Edits to a minibinder against a bacterial polymerase nucleotidyl transferase domain-containing protein

The target is a bacterial polymerase nucleotidyl transferase domain-containing protein, with this sequence: MVDPTVVTVVRNYLQTLHDYGLEVRFGVVFGSWGHGKADEWSDIDLLVVSPRFDNQRNRRDVDLLWRLAARSDSRIEPIPCGERQWLEDNSSAIVEIARREGEPIHLPGQDNVVDAQNK

The starting design, a minibinder of 63 residues, is the first reference: MSPQELFREIARALADAGLPPEIFYRFRKYKRRVKRAARREPRRVREILSELLNWAKEVIKNN

Predicted structure:
């Protein structure tokens, strides 16, 4: 579904966030990349799921999302999402779209163990 | 250099310069201007990128 080069870019971005001290559970790529209508100016809409966003949104963490997106790949449009919000919030249209249509992207080495069980 | 590549290089230069976070709100406005022009007035894309480049040079110089 999502272009492999975009997956690589997003994985590297999530790793960079982790390296700068933001605990990230995973990202979710959604929007135009899920509809085959992406062009060279299309944003990479990315939900960044982190327990850091479960309570009040820390401005420094949000600013870090945007600074590191500009550094890594300026197509990235990061959207903070709490871990509890991801699991429980049914009032956000963006979160519901990401759940239904988005592609989860995990940090390198944090892939789901489901594949290991299937072997 | 393509307009997309130039835009990306400007973004990276801003991010590497250690600028205050307010700078990135203005950068996002430029990003939206470029996207709108690319769809509606493609001939203006390089003009907007020239404005963005000049602004970026100025804020980096003054940091």
């Amino acid at each position: 579904m999502v272009d492999p080069t975009v997956v690589t870019v997003v994985r590297n971005y999530l790793q960079t966030l982790h390296d700068y001290g933001l605990e990230v559970r995973f990202g979710v790529v959604f929007g135009s990349w899920g509809h085959g209508k992406a062009d060279e100016w299309s944003d990479i809409d990315l939900l960044v799921v982190s327990p850091r966003f479960d309570n009040q949104r820390n401005r420094r963490d949000v600013d870090l999302l945007w600074r590191l997106a500009a550094r890594s790949d300026s197509r990235i449009e990061p959207i903070p999402c709490g871990e509890r919000q991801w699991l429980e919030d049914n009032s956000s249209a963006i979160v519901e779209i990401a759940r239904r249509e988005g592609e989860p992207i995990h940090l390198p080495g944090q892939d789901n163990v489901v594949d290991a069980q299937n072997k | 250099m393509s307009p997309q590549e130039l835009f990306r290089e400007i973004a990276r230069a801003l991010a590497d310069a250690g600028l205050p976070p307010e700078i990135f709100y203005r950068f996002r406005k430029y990003k939206r201007r470029v996207k709108r022009a690319a769809r509606r007035e493609p001939r203006r894309v390089r003009e907007i990128l020239s404005e963005l480049l000049n602004w970026a040079k100025e804020v980096i110089k003054n940091n």

All structures and effects on binding described here come from a prediction model, not from experiments.

1. F27W leaves predicted binding about the same. F27, in the binder's second helix, only grazes the target's S74. Tryptophan keeps the position aromatic and adds bulk, but the variant cannot be placed on the target with confidence, so it is unclear whether the larger ring reaches anything new. The starting design remains the reference.

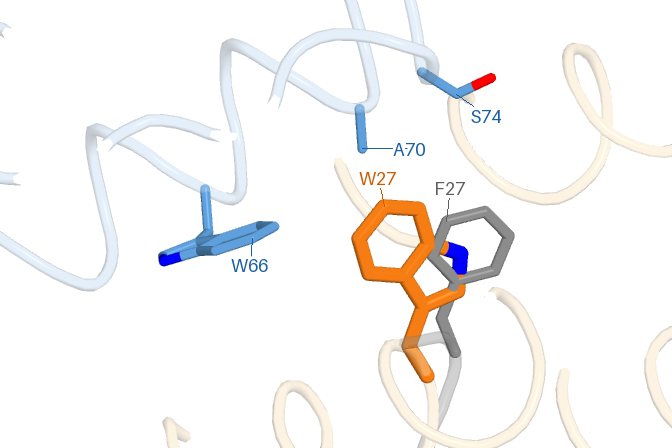
F27W beside the target's W66, A70 and S74, with the old side chain in gray, the new one in orange and target residues in blue. Only one of the repeated predictions is pictured each time, with dashes for its possible hydrogen bonds; the description keeps to bonds found in a majority of the models.

2. With R8D, the modelled interaction is essentially unchanged. R8, in the first helix, lies close to the target's R75, so two positive charges sit side by side. An aspartate could in principle turn repulsion into attraction, but the variant's pose is too uncertain to show such a pairing. The result suggests that this charge mismatch costs little, and the edit is not kept.

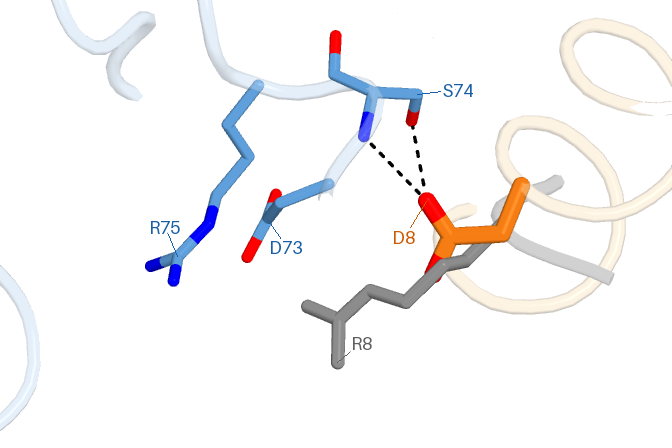
R8D near the target's D73, S74 and R75.

3. The variant F7E + K31N is predicted to bind worse. In the reference, F7 of the first helix rests against the target's W41 and S74. K31 of the second helix forms salt bridges with the target's D43 and E77 and a hydrogen bond to the backbone of S74. Glutamate puts a charge where an aromatic ring lay against tryptophan, while asparagine is neutral and shorter than lysine. No reliable pose emerges, and either edit could account for the loss. Both are dropped.

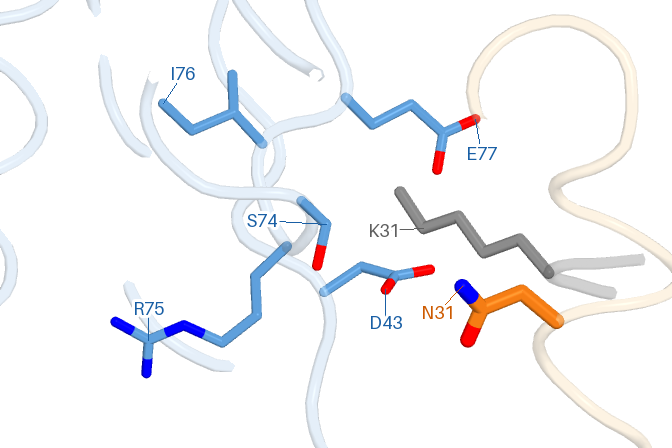
K31N with the target's D43, E77 and neighbouring residues.

4. Q4L + K35R gives a predicted loss. The binder's Q4 hydrogen-bonds to the target's E40 and lies against both E40 and W41, while its K35 forms a salt bridge with the target's D43. Leucine has no side-chain group that can hydrogen-bond. Arginine preserves the positive charge, though in a broader group with different geometry. The variant's position is uncertain and the two effects cannot be separated, so the result does not establish that arginine is unsuitable at 35. The reference stands.

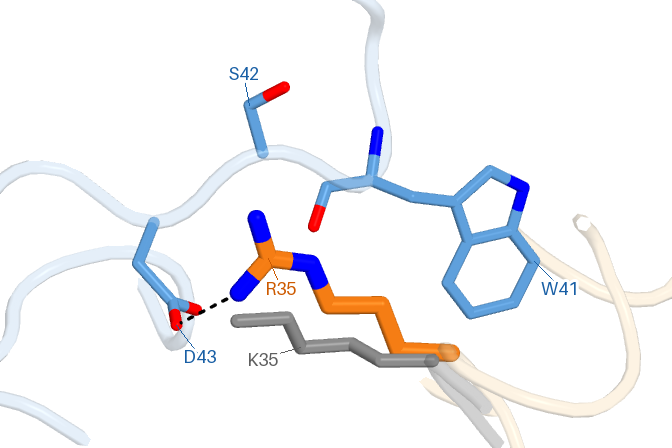
K35R next to the target's W41, S42 and D43.

5. For P3L + Q4H, the predicted effect is negative. Both positions lie at the start of the first helix, where they touch the target's W41. Proline suits the first turn of a helix and offers a compact ring to the tryptophan, whereas leucine is larger and more flexible. Histidine can form hydrogen bonds, but may not reach the target's E40 as glutamine does. These explanations remain conjecture, since the variant has no dependable pose, and neither edit is retained.

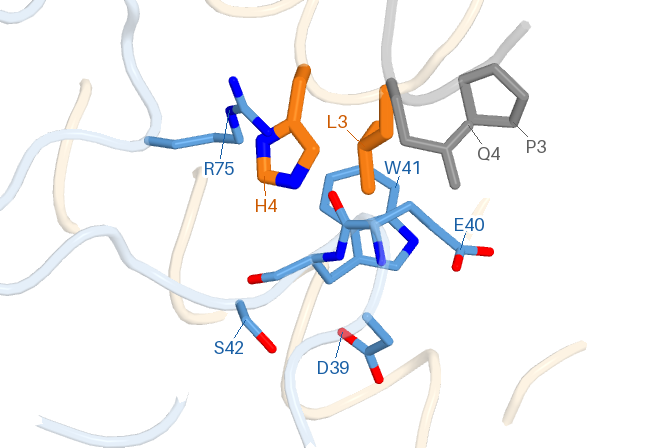
Q4H and P3L near the target's E40, W41 and neighbours, with the variant laid onto the earlier design's pose.

6. A11P + K31T is expected to be a weaker binder. A11 sits within the first helix and meets the target's A70, a contact between small side chains that lets the helices approach closely. Proline lacks the backbone amide hydrogen needed in mid-helix and tends to introduce a kink. Threonine at 31 gives up the charge that paired with the target's D43 and E77. Either could explain why the variant finds no convincing placement, and it is set aside.

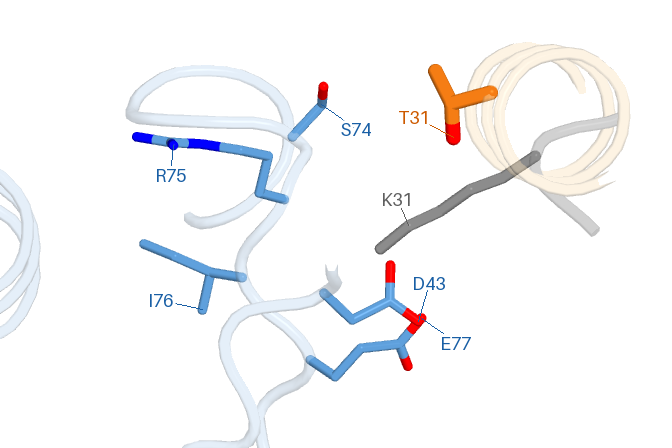
K31T with the target's D43, E77 and the residues from S74 to I76.

7. The modelled interaction gets weaker with A11K alone. Lysine is comfortable in a helix, so a broken helix is an unlikely cause here. More probably, the space opposite the target's A70 suits a methyl group and has little room for a long, charged side chain. The variant's pose is not resolved well enough to confirm this. Alanine stays at position 11.

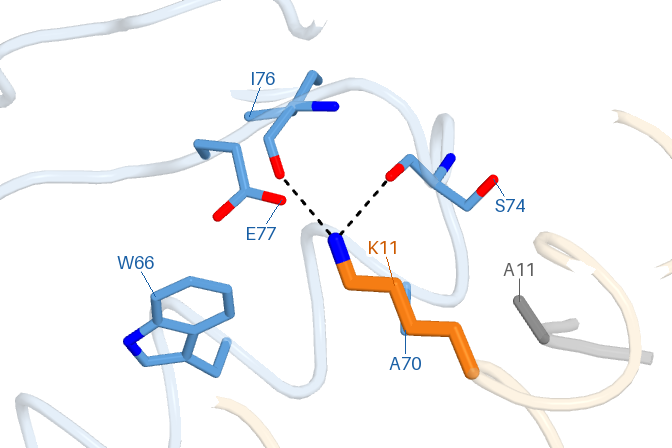
A11K facing the target's A70, with W66, S74, I76 and E77 nearby.

8. E5A + L19A brings a predicted gain. Neither E5, in the first helix, nor L19, in the loop after it, has a steady contact with the target. After the edits, A5 still has none and A19 just brushes the target's R67.

The larger differences lie elsewhere. The binder's P21 now rests on the target's V62 and W66, and its R8 is no longer close to the target's R75. On the other hand, the hydrogen bond from Q4 to the target's E40 and the contact of A15 with the target's A70 disappear, and the binder's R12 comes near the like charge of the target's R71. A smaller loop residue may let the start of the second helix settle against a hydrophobic patch, although neither edit is tested alone. This variant becomes the reference.

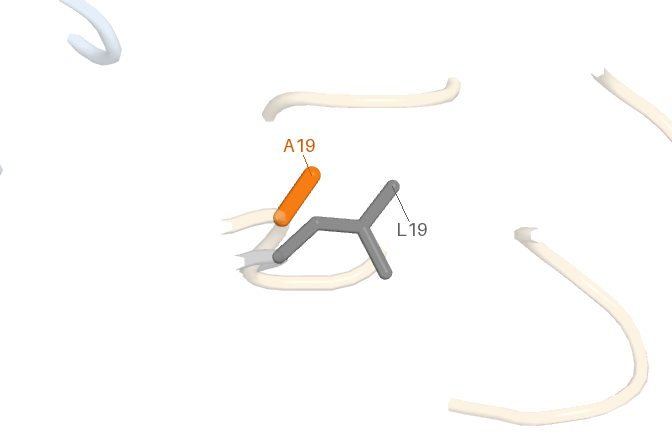
L19A, with the old binder laid onto the new pose and no target residue close enough to be drawn.

9. Q4I + A11I is predicted to bind far worse. In the new reference, Q4 lies against the target's W41 and A11 against its A70. Isoleucine is bulky and branches next to the backbone, which makes it a poor substitute for alanine where helices meet closely. Crowding at 11 would agree with the result for A11K, and would suggest that a hydrophobic side chain does not solve the problem. However, Q4I may also contribute, and no trustworthy pose is available. The edits are discarded.

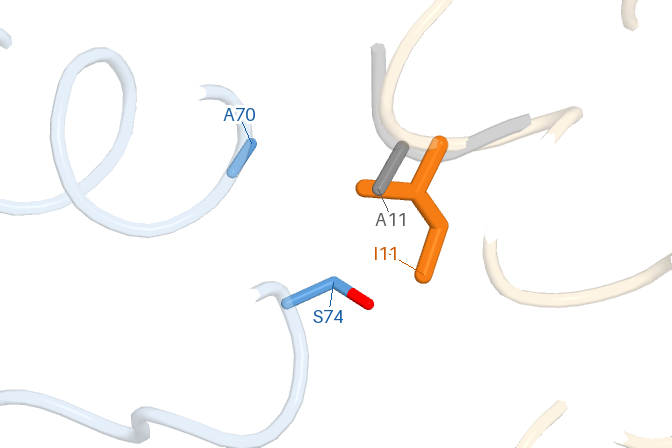
A11I opposite the target's A70 and S74.

10. F7H + R12H weakens the modelled interaction. In the first helix, F7 contacts the target's W41, and R12 lies along the target's R71 despite their shared charge. Histidine at 12 would ease that repulsion but shorten the side chain available for contact. At 7, it offers the tryptophan a smaller, more polar ring. The variant cannot be positioned reliably, so which change matters more is unknown, and the reference is unchanged.

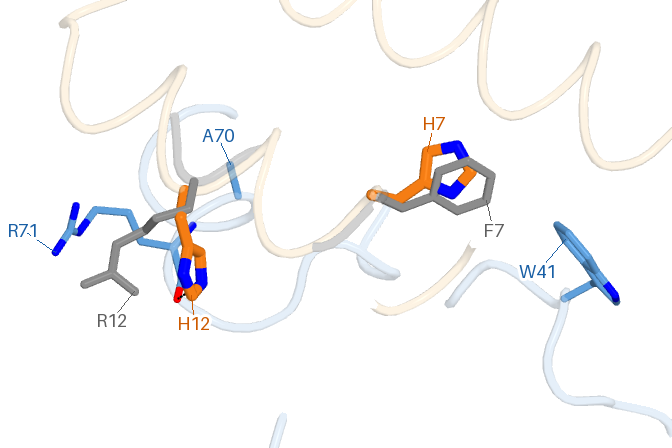
R12H and F7H with the target's W41, A70 and R71.

11. E9V + P21L produces a large predicted gain. Position 9, in the first helix, has no steady target contact as either glutamate or valine. P21, at the start of the second helix, touches the target's V62, D63 and W66. L21 keeps the hydrophobic contacts with V62 and W66 and forms a backbone hydrogen bond to D63. Unlike proline, leucine has a backbone amide hydrogen, and an exposed amide at the start of a helix is a natural partner for an aspartate.

Elsewhere, the binder's F24 comes to rest on the target's R67, and its Q4 hydrogen-bonds to the backbone of the target's E40. The salt bridges from the binder's R28 to E77 and from its K31 to D43 are lost. The freed amide is a plausible source of the gain, but an indirect effect of E9V cannot be excluded. Both edits pass into the new reference.

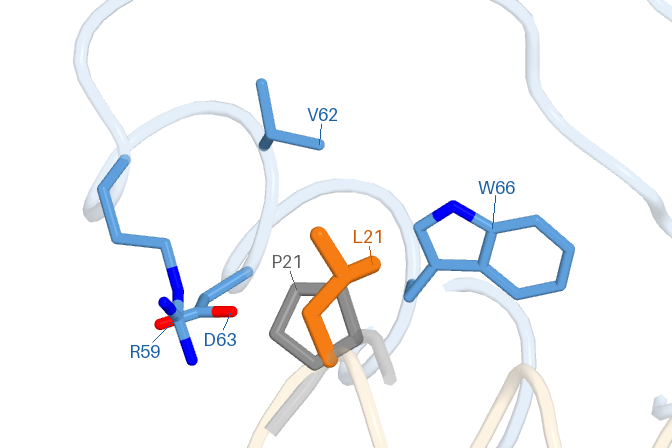
P21L with the target's R59, V62, D63 and W66.

12. With A15L, the design is expected to be a much weaker binder. A15, late in the first helix, fits against the target's R67 and R71. Leucine could in principle lie along the aliphatic parts of these arginines, yet the variant has no well-defined pose. As at position 11, the likely reason is that the helices sit too close to admit a larger side chain. The edit is rejected.

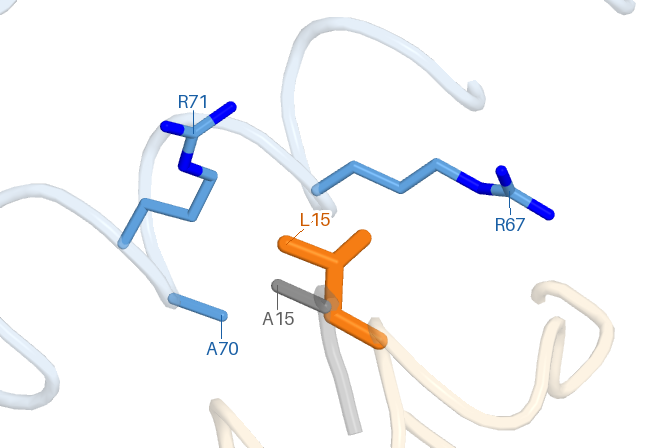
A15L facing the target's R67, A70 and R71.

13. The predicted effect of P20F + K31L is strongly negative. P20, in the binder's loop, makes only glancing contact with the target's R59 and D63, while K31 in this reference hydrogen-bonds to the backbone of the target's S74. Phenylalanine adds bulk and removes proline's restraint on the loop. Leucine cannot make the lysine's hydrogen bond and puts a nonpolar group near acidic residues. The pose is uncertain, and although every replacement of K31 accompanies a predicted loss, each comes with another edit. Neither change is carried forward.

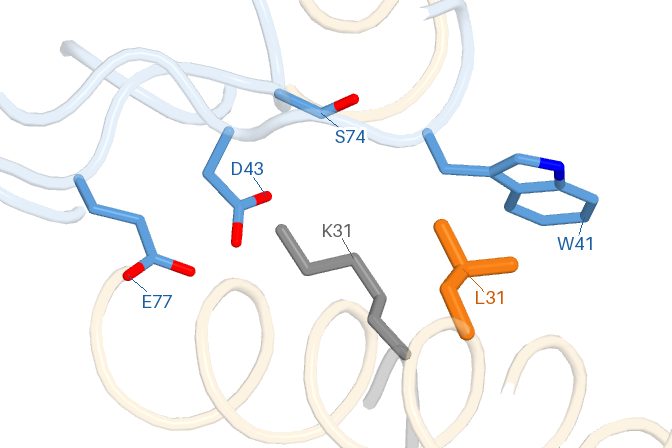
K31L near the target's W41, D43, S74 and E77, with the variant laid onto the earlier design's pose.

14. I23T is predicted to bind better. Position 23, early in the second helix, makes no steady contact with the target before or after the edit. The only new contact is between the binder's L21 and the target's R59. A smaller, more polar residue may adjust how this end of the helix sits, but the contacts do not really explain the gain. The variant takes over as the reference.

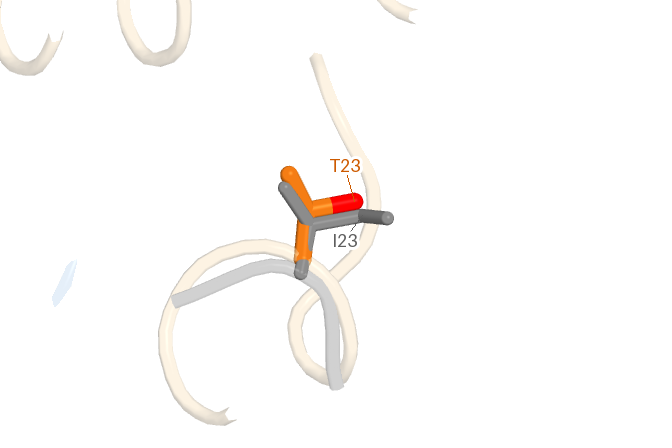
I23T, with no target residue close enough to be drawn.

15. A11K + D16E leads to a large predicted loss. The binder's A11 now touches both A70 and S74 of the target, and D16, at the end of the first helix, forms a salt bridge with the target's R71. Glutamate retains the charge while extending it by a methylene group. No confident placement results. Because A11K was already unfavorable alone in the starting design, crowding at 11 may be sufficient explanation, and the tolerance for glutamate at 16 remains open. The reference is retained.

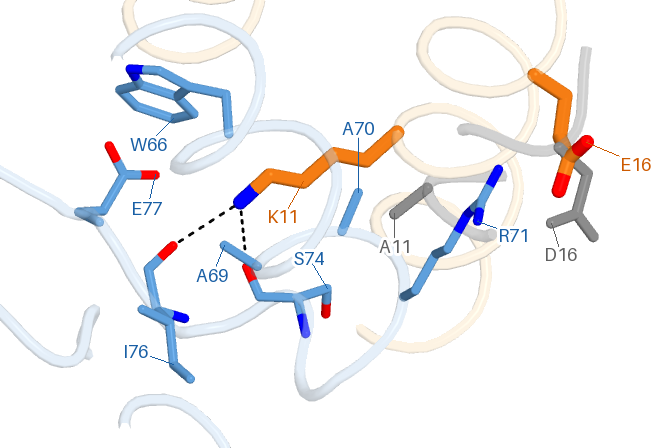
A11K and D16E with the target's A70, R71, S74 and surrounding residues.

16. The modelled interaction gets far weaker with D16S. Serine is short and uncharged, and in place of the salt bridge with the target's R71 it makes no steady contact at all. The binder's L21 also loses touch with the target's R59. As a single edit, this is the clearest evidence that the aspartate matters. It probably anchors the end of the first helix, and may also offset the nearby positive charge of the binder's R12. D16 is kept.

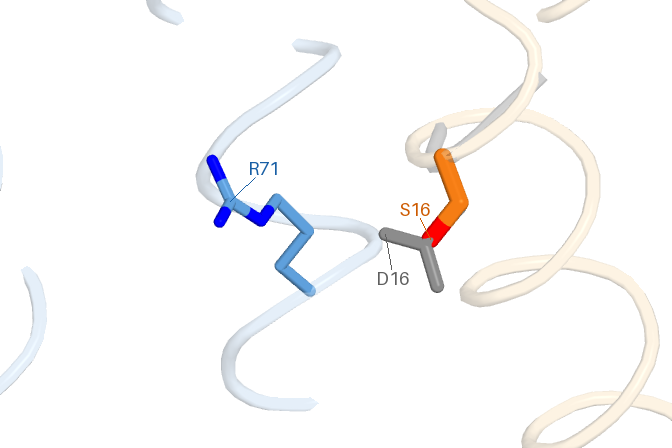
D16S opposite the target's R71.

17. L21A is expected to give a stronger binder. In the reference, L21 touches the target's R59, V62 and W66. Alanine gives up R59 but still reaches V62 and W66, and the backbone hydrogen bond to D63, absent from this reference, returns. The binder's A15 gains contact with the target's R67, and the backbone of its G18 hydrogen-bonds to the same arginine, although its E22 comes near the like charge of the target's D63.

The smaller side chain probably allows the loop and helix end to seat more closely. Taken together, proline, leucine and alanine suggest that a free backbone amide matters more at position 21 than hydrophobic bulk. The edit is kept.

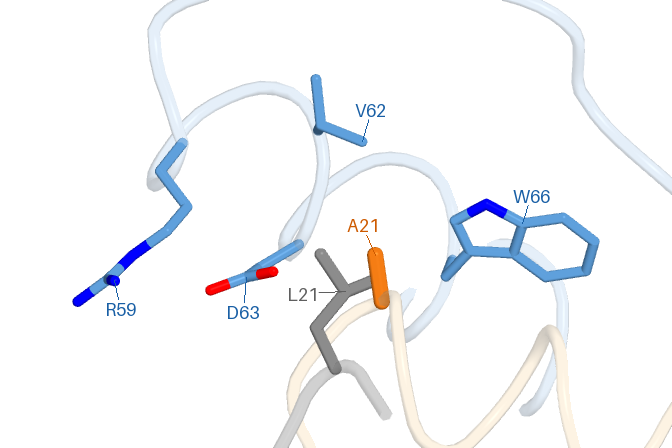
L21A with the target's R59, V62, D63 and W66.

This last variant is the best design of the series. It carries E5A + E9V + L19A + P21A + I23T, has a confidently modelled interface and is predicted to bind far better than the starting design. Its sequence is: MSPQALFRVIARALADAGAPAETFYRFRKYKRRVKRAARREPRRVREILSELLNWAKEVIKNN

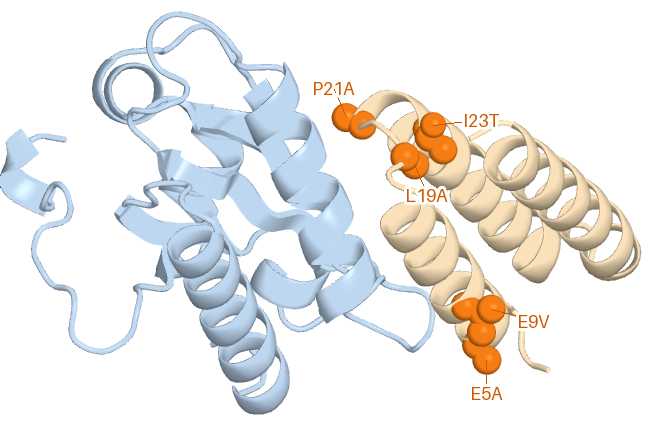
The final complex, with the target in pale blue, the binder in pale orange and the side chains that differ from the start as orange spheres.

Against this target, the predictions favor a close fit along the helix that carries V62 to R71. Binder positions 11 and 15 are best left as alanine, facing the target's A70 and S74 and its R67 and R71 respectively, and position 16 calls for a negative charge, aspartate here, to pair with R71. At 21, a small residue with a free amide touches the target's V62 and W66 while bonding to D63. The binder's F24 and Y25 supply aromatic contacts with W66, and the loop backbone at 18 and 19 hydrogen-bonds to R67.

At the other end of the interface, the binder's P3, Q4, F7, V34 and A38 gather around the target's W41. Positive side chains meet the acidic residues nearby: the binder's K31 pairs with D43 and E77, K35 with D43, and R39 with D39. The case for keeping these residues is less direct, since it rests on modelled contacts and, for some of them, on paired edits.

The predictions weigh most clearly against larger side chains at 11 or 15 and against losing the charge at 16. They also suggest caution with proline at 11 or 21, polar replacements for F7 and neutral ones for K31. Like charges at positions 12 and 22 appear to be tolerated, and positions with little or no target contact are worth varying, since such edits feature in several of the predicted gains.